How does a small antibody domain grip a surface crowded with negative charge? This site on a secondary thiamine-phosphate synthase enzyme from Gammaproteobacteria mixes aspartates and glutamates with neutral polar groups and a tryptophan. Any charged or polar group that a binder covers loses some of its water, a cost that new interactions must repay.

The target sequence is: MKIYQTTLAFHTSNRGTFNITDDIDDVIAESDISIGLCHVFCQHTSASLIVTENADPTVRQDIEYWMKKNVIDGDRNFHHNYEGDDDMSGHIRTILTETSHTLPISNGELNLGTWQGLFLYEHRIGRFNRQVIVTIQGE

The starting binder, a nanobody, is: QVQLQESGGGLVQAGGSLRLSCAASGNSRRLNLIGWYRQAPGKEREFVAAISNSGETKYADSVKGRFTISRDNAKNTVYLQMNSLKPEDTAVYYCASWFQSYWGQGTQVTVSS

This is the structural model for those sequences.
Amino acid sequence: MKIYQTTLAFHTSNRGTFNITDDIDDVIAESDISIGLCHVFCQHTSASLIVTENADPTVRQDIEYWMKKNVIDGDRNFHHNYEGDDDMSGHIRTILTETSHTLPISNGELNLGTWQGLFLYEHRIGRFNRQVIVTIQGE
Amino acid sequence: QVQLQESGGGLVQAGGSLRLSCAASGNSRRLNLIGWYRQAPGKEREFVAAISNSGETKYADSVKGRFTISRDNAKNTVYLQMNSLKPEDTAVYYCASWFQSYWGQGTQVTVSS
Repeated sequence: MKIYQTTLAFHTSNRGTFNITDDIDDVIAESDISIGLCHVFCQHTSASLIVTENADPTVRQDIEYWMKKNVIDGDRNFHHNYEGDDDMSGHIRTILTETSHTLPISNGELNLGTWQGLFLYEHRIGRFNRQVIVTIQGE
Repeated sequence: QVQLQESGGGLVQAGGSLRLSCAASGNSRRLNLIGWYRQAPGKEREFVAAISNSGETKYADSVKGRFTISRDNAKNTVYLQMNSLKPEDTAVYYCASWFQSYWGQGTQVTVSS
């Protein structure tokens, strides 16, 4: 049994979803592991990871609409407001989504369903650097 | 690496039909899911239809019943049959693969009233 670990850096340009499935598959190829588990961990409190539909971008547009409607930037009742209107809402959005995922590996690739993609969800407005730890364990 | 090449665009009258082709080559996993997208002048690129290597399909609501996506795995070619065309279908049509990481150059479809 092998364990392989690396950190990926992503430059996000604004609030939104960024498809990282290909980047994770490349790490799996580097690991030389053909069957096992891939754990992905987002090292931030205002960015997260989602597995959602990959073909029609209106799915992710509607997810963002729901988030914007239900997690108000700069809500007057937020005590944590010194770091911009999108900071506390970013924390809440991260809690409502996932900081990590464990994904299956088969035949040296992510074994996702046909319509599933893995996305980095940037919750802050503006440019950020985001780190994601990838840990692969298997044969 | 993935290469995609669209063909079959052109000028057609409203109510008419066109068939677009997307010839694909490259890494077989990255060709598992191929889709058609379109962009009209001044608008964002939008999803039209997608098909998997096993034949599963998905369509945008605006084209359901009028467009049919199909695939010939022996030729590595994906087709978009567009029937009952409307002026609002006017756009550059792109094929894309693997979570939209790879795009063709596009083919113009113009539907005149």

Numbering runs sequentially along each chain, without an antibody scheme. All structures and changes in binding here come from computation, not experiment.

In the starting model, the binder's first recognition loop, CDR1, sets Arg29 and Arg30 against target acids. CDR2 lies over target Trp115, and CDR3 reaches target Asp22 and Asn54. Each trial makes one or more replacements in the template, meaning the best design so far, and is compared with it.

Is Phe99Pro predicted to strengthen or weaken binding?

Prediction: Neither; binding stays about the same, and the template keeps Phe99. This CDR3 ring rests against target Asn19, Thr21, Asn54 and Gly117, whereas proline touches Asn19 and Asp22. Binder Trp98 also trades its hydrogen bond to Asp22 for contact with Asn54. The phenylalanine's broad contact with polar neighbours seems to be worth little.

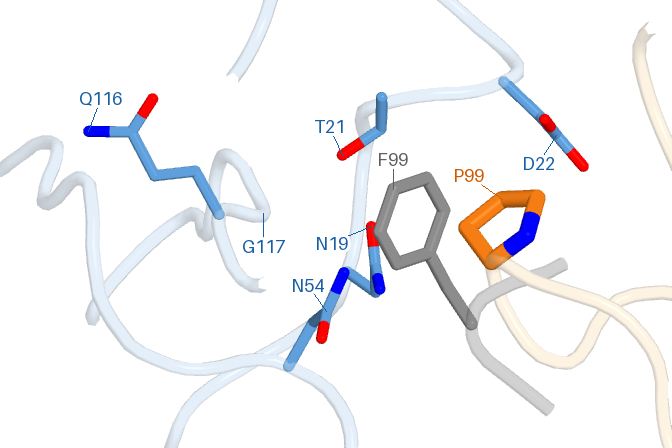
Phe99Pro, with the old side chain gray, the new one orange, and target residues including Asn19, Thr21 and Asp22 blue. Here and below, any dashes link polar atoms that lie close in one sampled model; only those that persist from model to model count as bonds in the text.

Say we put Ala50Tyr into the binder. Gain, loss or no real change?

Prediction: A large loss. Ala50, in CDR2, sits against target Trp115, and the tyrosine variant has no reliable bound arrangement. A space that suits a methyl group probably cannot take an aromatic ring.

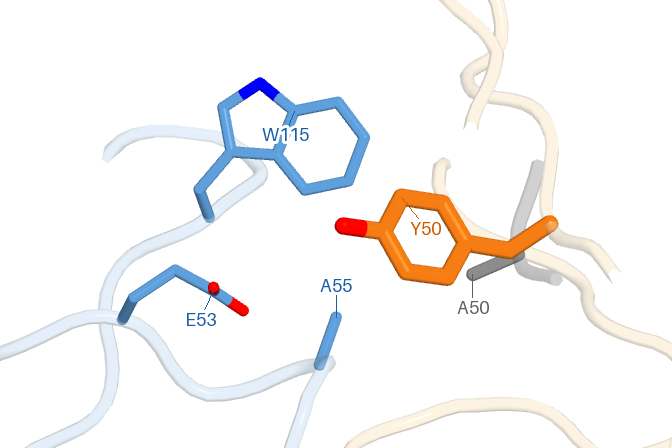
Ala50Tyr beside target Glu53, Ala55 and Trp115.

What verdict would you give Arg29Met?

Prediction: Unfavourable; binding goes down. Arg29 forms salt bridges with target Asp25 and Glu109. Methionine is also long and flexible but has no charge, and the variant cannot be placed with confidence. Losing the attraction to those acids is the likely cost.

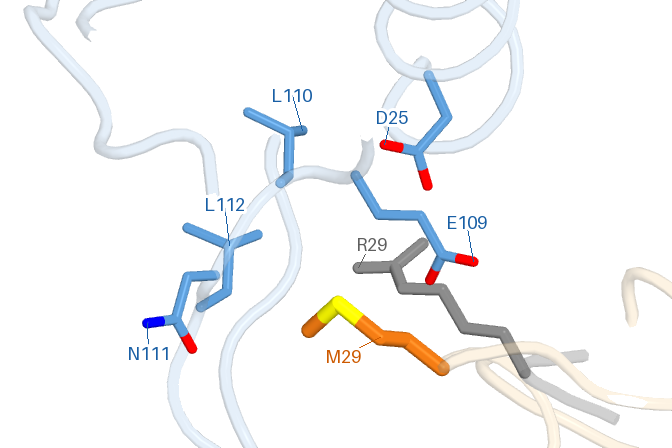
Arg29Met near target Asp25, Glu109 and Asn111.

Is the Lys58Tyr variant expected to bind the target worse?

Prediction: Yes, far worse. Lys58, in CDR2, pairs its charge with target Glu53 while lying against Trp115. Tyrosine could in principle touch the tryptophan but cannot supply the salt bridge. With no dependable model of this complex, lost charge and added bulk both remain plausible causes.

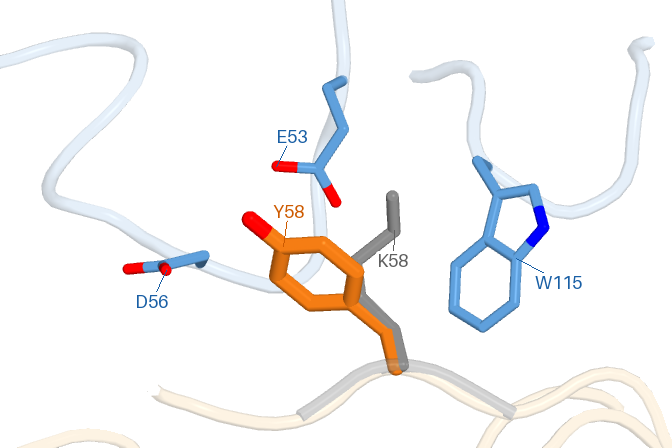
Lys58Tyr with target Glu53, Asp56 and Trp115.

Does Leu33Ile strengthen or weaken predicted binding?

Prediction: Neither; it is about level, so Leu33 stays. This CDR1 leucine touches target Trp115, and isoleucine keeps that contact while adding Thr114. Either branching pattern appears acceptable in a nonpolar side chain of this size.

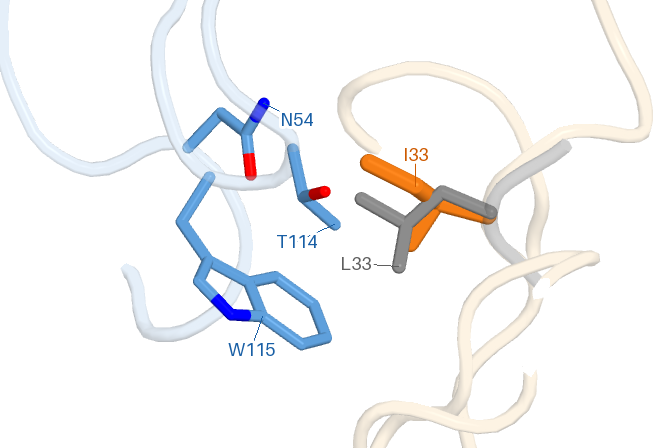
Leu33Ile beside target Asn54, Thr114 and Trp115.

Suppose we combine Ala50Asp, Ser52Asn and Tyr102Asn. Gain, loss or no real change?

Prediction: A large loss. In the template, Ala50 meets target Trp115, while Ser52 in CDR2 and Tyr102 in CDR3 only graze target Thr114 and Asp22, respectively. The variant's placement is uncertain. Burying an acid beside the tryptophan on an already acidic surface could be costly, but this trial cannot separate the three replacements.

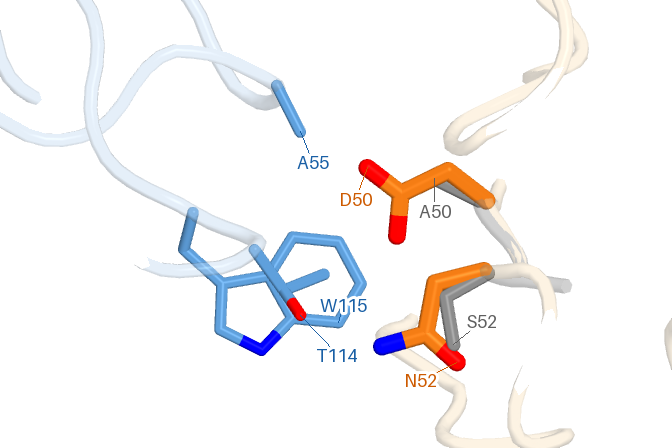
Ala50Asp and Ser52Asn near target Ala55, Thr114 and Trp115, with the variant laid onto the template's pose.

How would you judge Arg30Ser together with Ser52Arg?

Prediction: Unfavourable; binding falls sharply. Serine cannot reproduce the salt bridges from Arg30 to target Asp22 and Asp26, and a long arginine arrives where Ser52 only brushes target Thr114. No trustworthy bound structure emerges. Lost pairing, crowding or both could be responsible.

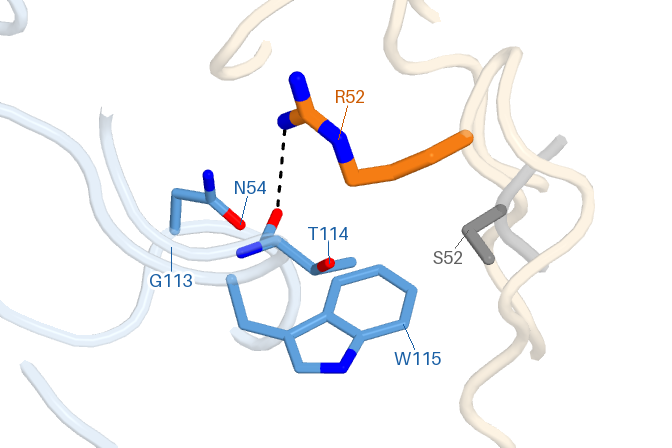
Ser52Arg near target Asn54, Gly113, Thr114 and Trp115.

Is Trp98Ile expected to make binding worse?

Prediction: No, better, and this variant becomes the template. Trp98, in CDR3, touches and hydrogen-bonds to target Asp22; isoleucine instead nestles against Asn54 and Ala55. Binder Arg29 gains contact with target Asp25 and a salt bridge to Asp26, while binder Phe99 retains only its contact with target Thr21. The smaller side chain may let the loops settle more comfortably.

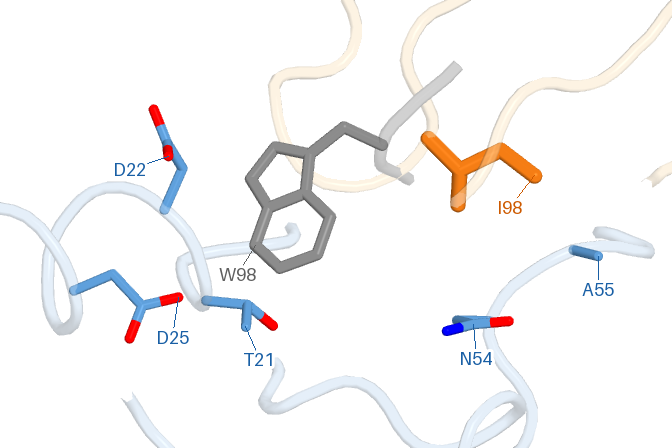
Trp98Ile with target Asp22, Asn54 and Ala55.

Is Phe99Asn predicted to strengthen or weaken binding?

Prediction: It strengthens binding, and Asn99 joins the template. Asparagine preserves the ring's contact with target Thr21 and adds hydrogen bonds to Asn19 and Asn54, although binder Arg29 loses its newly gained contacts. An amide can both donate and accept hydrogen bonds, which probably suits these polar neighbours better than a phenyl ring does.

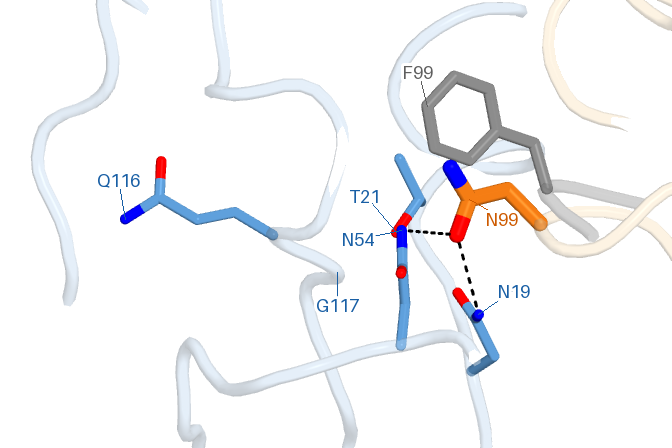
Phe99Asn among target Asn19, Thr21 and Asn54.

Say we introduce Leu33Ala, Ala50Val and Glu56Gln. Gain, loss or no real change?

Prediction: A loss. Shortening binder residue 33 keeps its contact with target Trp115 but removes one that Leu33 now makes with Thr114. Val50 touches target Ala55 as well as Trp115, while binder Ile98 loses Ala55. In CDR2, Gln56 hydrogen-bonds to Trp115, giving up the glutamate's bond and packing with Thr114. New contacts elsewhere apparently fail to compensate, though no single replacement can be blamed.

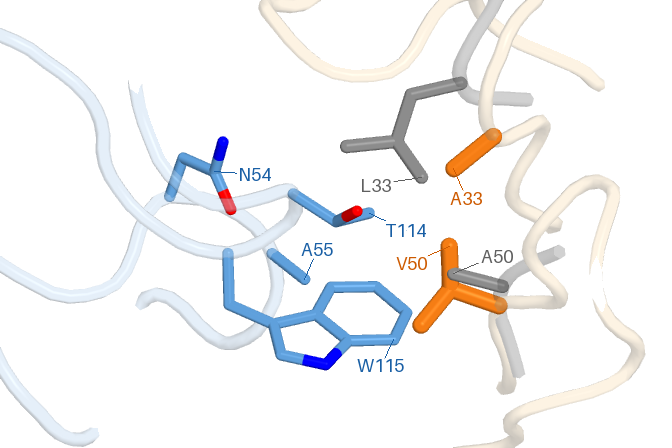
Leu33Ala and Ala50Val beside target Ala55, Thr114 and Trp115.

What is your verdict on Ile98Gln?

Prediction: Neutral; binding is essentially flat, and Ile98 stays. Glutamine leaves target Asn54 and Ala55 to hydrogen-bond with the backbone of Gly113 and Thr114, and the binder shifts. Its Arg29 gains target Asn111, its Arg30 swaps Asp26 for Asp25, and its Glu56 loses Thr114. The gains and losses seem to cancel.

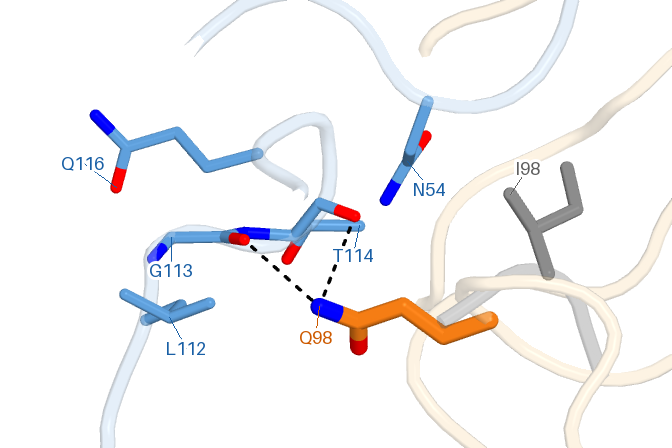
Ile98Gln near target Asn54, Gly113 and Thr114, with the old binder laid onto the new pose.

Is a variant carrying Ser52Ile and Asn99Ser expected to bind worse?

Prediction: Yes, far worse. Ile52 makes fuller contact with target Thr114 than serine does. Ser99 hydrogen-bonds to target Asp22 but gives up the asparagine's bonds to Asn19 and Asn54 and its contact with Thr21. Serine may be too short to span that network, though the added bulk at position 52 could also contribute.

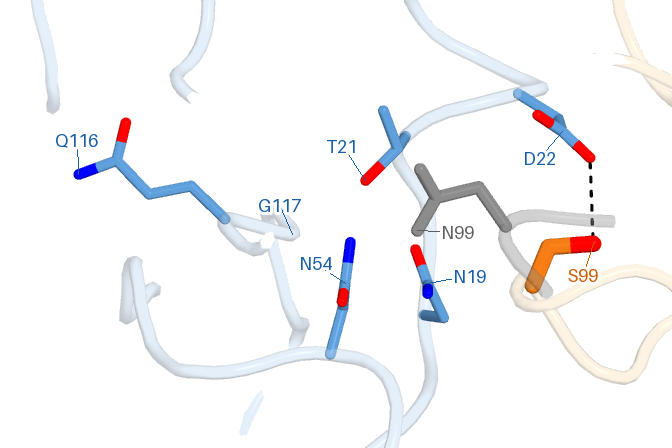
Asn99Ser with target Asn19, Thr21, Asp22 and Asn54.

Do Arg30His and Asn32Arg together strengthen or weaken predicted binding?

Prediction: They strengthen it, and both enter the template. His30 gives up the arginine's salt bridges to target Asp22 and Asp26, yet touches both and hydrogen-bonds to Asp26. Where Asn32 hardly reaches target Glu109, Arg32 forms salt bridges with Glu109 and Asp25. Binder Arg29 also gains bonds to Asp25 and contact with target Ala29. CDR1's positive charge may now be better placed, although neither replacement is tested alone.

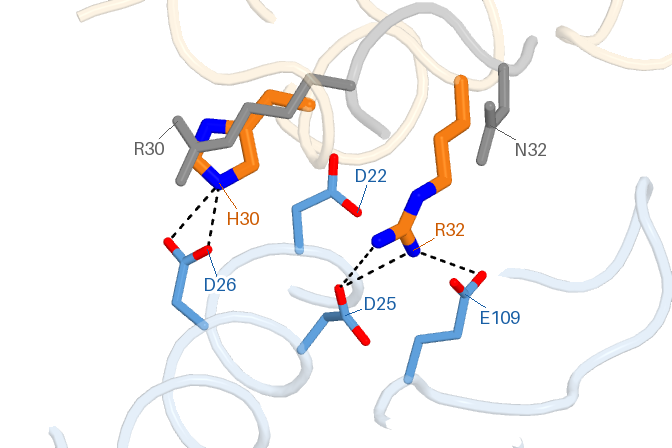
Arg30His and Asn32Arg with target Asp22, Asp25, Asp26 and Glu109.

Suppose we make Ser28Lys, Leu31Thr and Gln100Ser. Gain, loss or no real change?

Prediction: A gain, and all three are carried forward. In this template, CDR3's Gln100 rests against target Asp22; Ser100 keeps that contact and adds a hydrogen bond through its own backbone. CDR1 positions 28 and 31 make no lasting target contact before or after. The new bond may help, as may the lysine's long-range attraction to an acidic surface, but their shares are unknown.

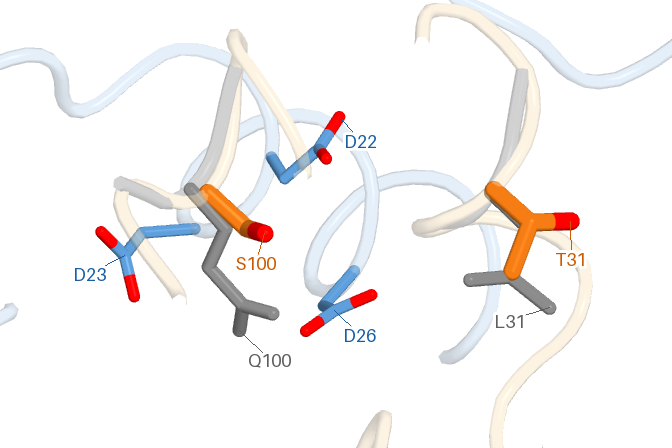
Gln100Ser and Leu31Thr with target Asp22, Asp23 and Asp26.

What verdict does Leu33Phe deserve?

Prediction: Unfavourable; binding goes down. Leucine lies against target Trp115, whereas phenylalanine touches Thr114 instead. Binder Arg32 gains a salt bridge to target Asp22, and binder Ser100 bonds to that acid through its side chain instead of its backbone. The ring may be too bulky to keep the tryptophan contact.

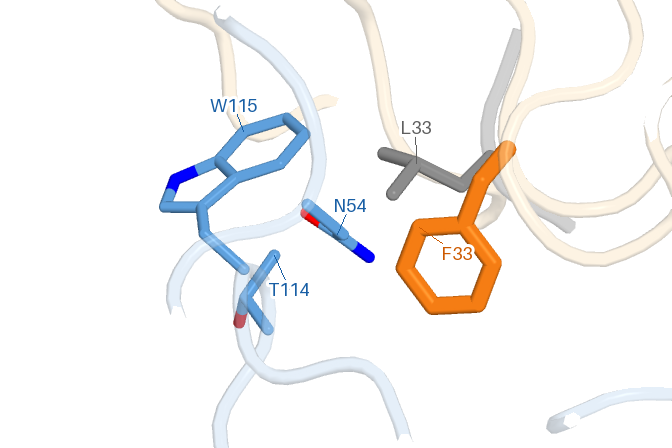
Leu33Phe beside target Asn54, Thr114 and Trp115.

Is the Thr57Val variant expected to bind worse?

Prediction: No, about equally, so the template is unchanged. Both side chains at this CDR2 position only skim target Trp115. Exchanging a hydroxyl for a methyl group probably matters little at the fringe of the interface.

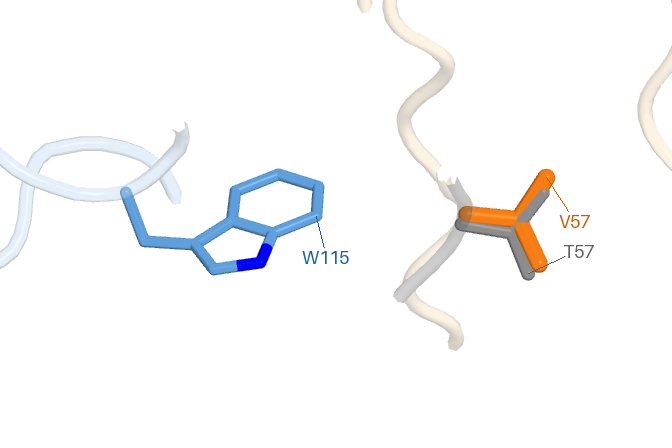
Thr57Val near target Trp115.

The best design overall carries Ser28Lys, Arg30His, Leu31Thr, Asn32Arg, Trp98Ile, Phe99Asn and Gln100Ser. It is predicted to bind far better than the starting nanobody, and its interface is modelled with confidence.

Its sequence is: QVQLQESGGGLVQAGGSLRLSCAASGNKRHTRLIGWYRQAPGKEREFVAAISNSGETKYADSVKGRFTISRDNAKNTVYLQMNSLKPEDTAVYYCASINSSYWGQGTQVTVSS

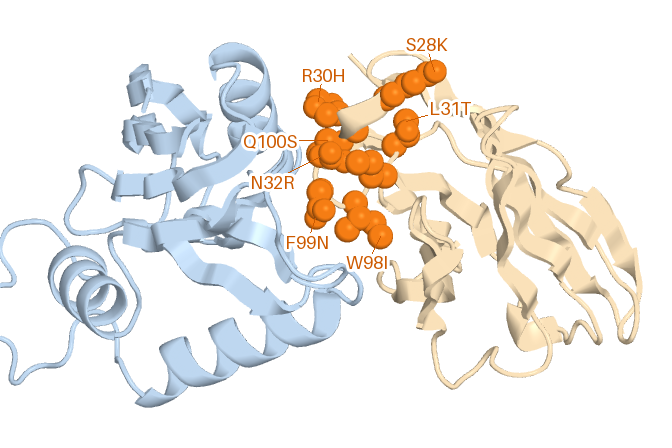
The whole final complex, with the target pale blue, the binder pale orange, and side chains that differ from the start as orange spheres.

What does this target want from a binder?

The predictions favour positive side chains placed against its acids: binder Arg29 and Arg32 at target Asp25, Arg32 also at Glu109, and Lys58 at Glu53. Histidine serves at position 30 when Arg32 accompanies it. Around target Trp115, they favour modest nonpolar groups, with alanine at binder position 50 and leucine or isoleucine at 33, while binder Glu56 supplies hydrogen bonds. Framework residues Tyr37, Glu44 and Phe47 also contact the target, though no trial tests them.

In CDR3, the favoured combination is isoleucine at 98 against target Asn54 and Ala55 (glutamine does about as well), asparagine at 99 bonding to Asn19 and Asn54, and serine at 100 offering its backbone to Asp22.

The predictions argue against removing the charge at 29 or 58 and against aromatic rings at 33 or 50. Enlarging Ser52 also calls for caution: every such variant fares far worse, although each carries other replacements too.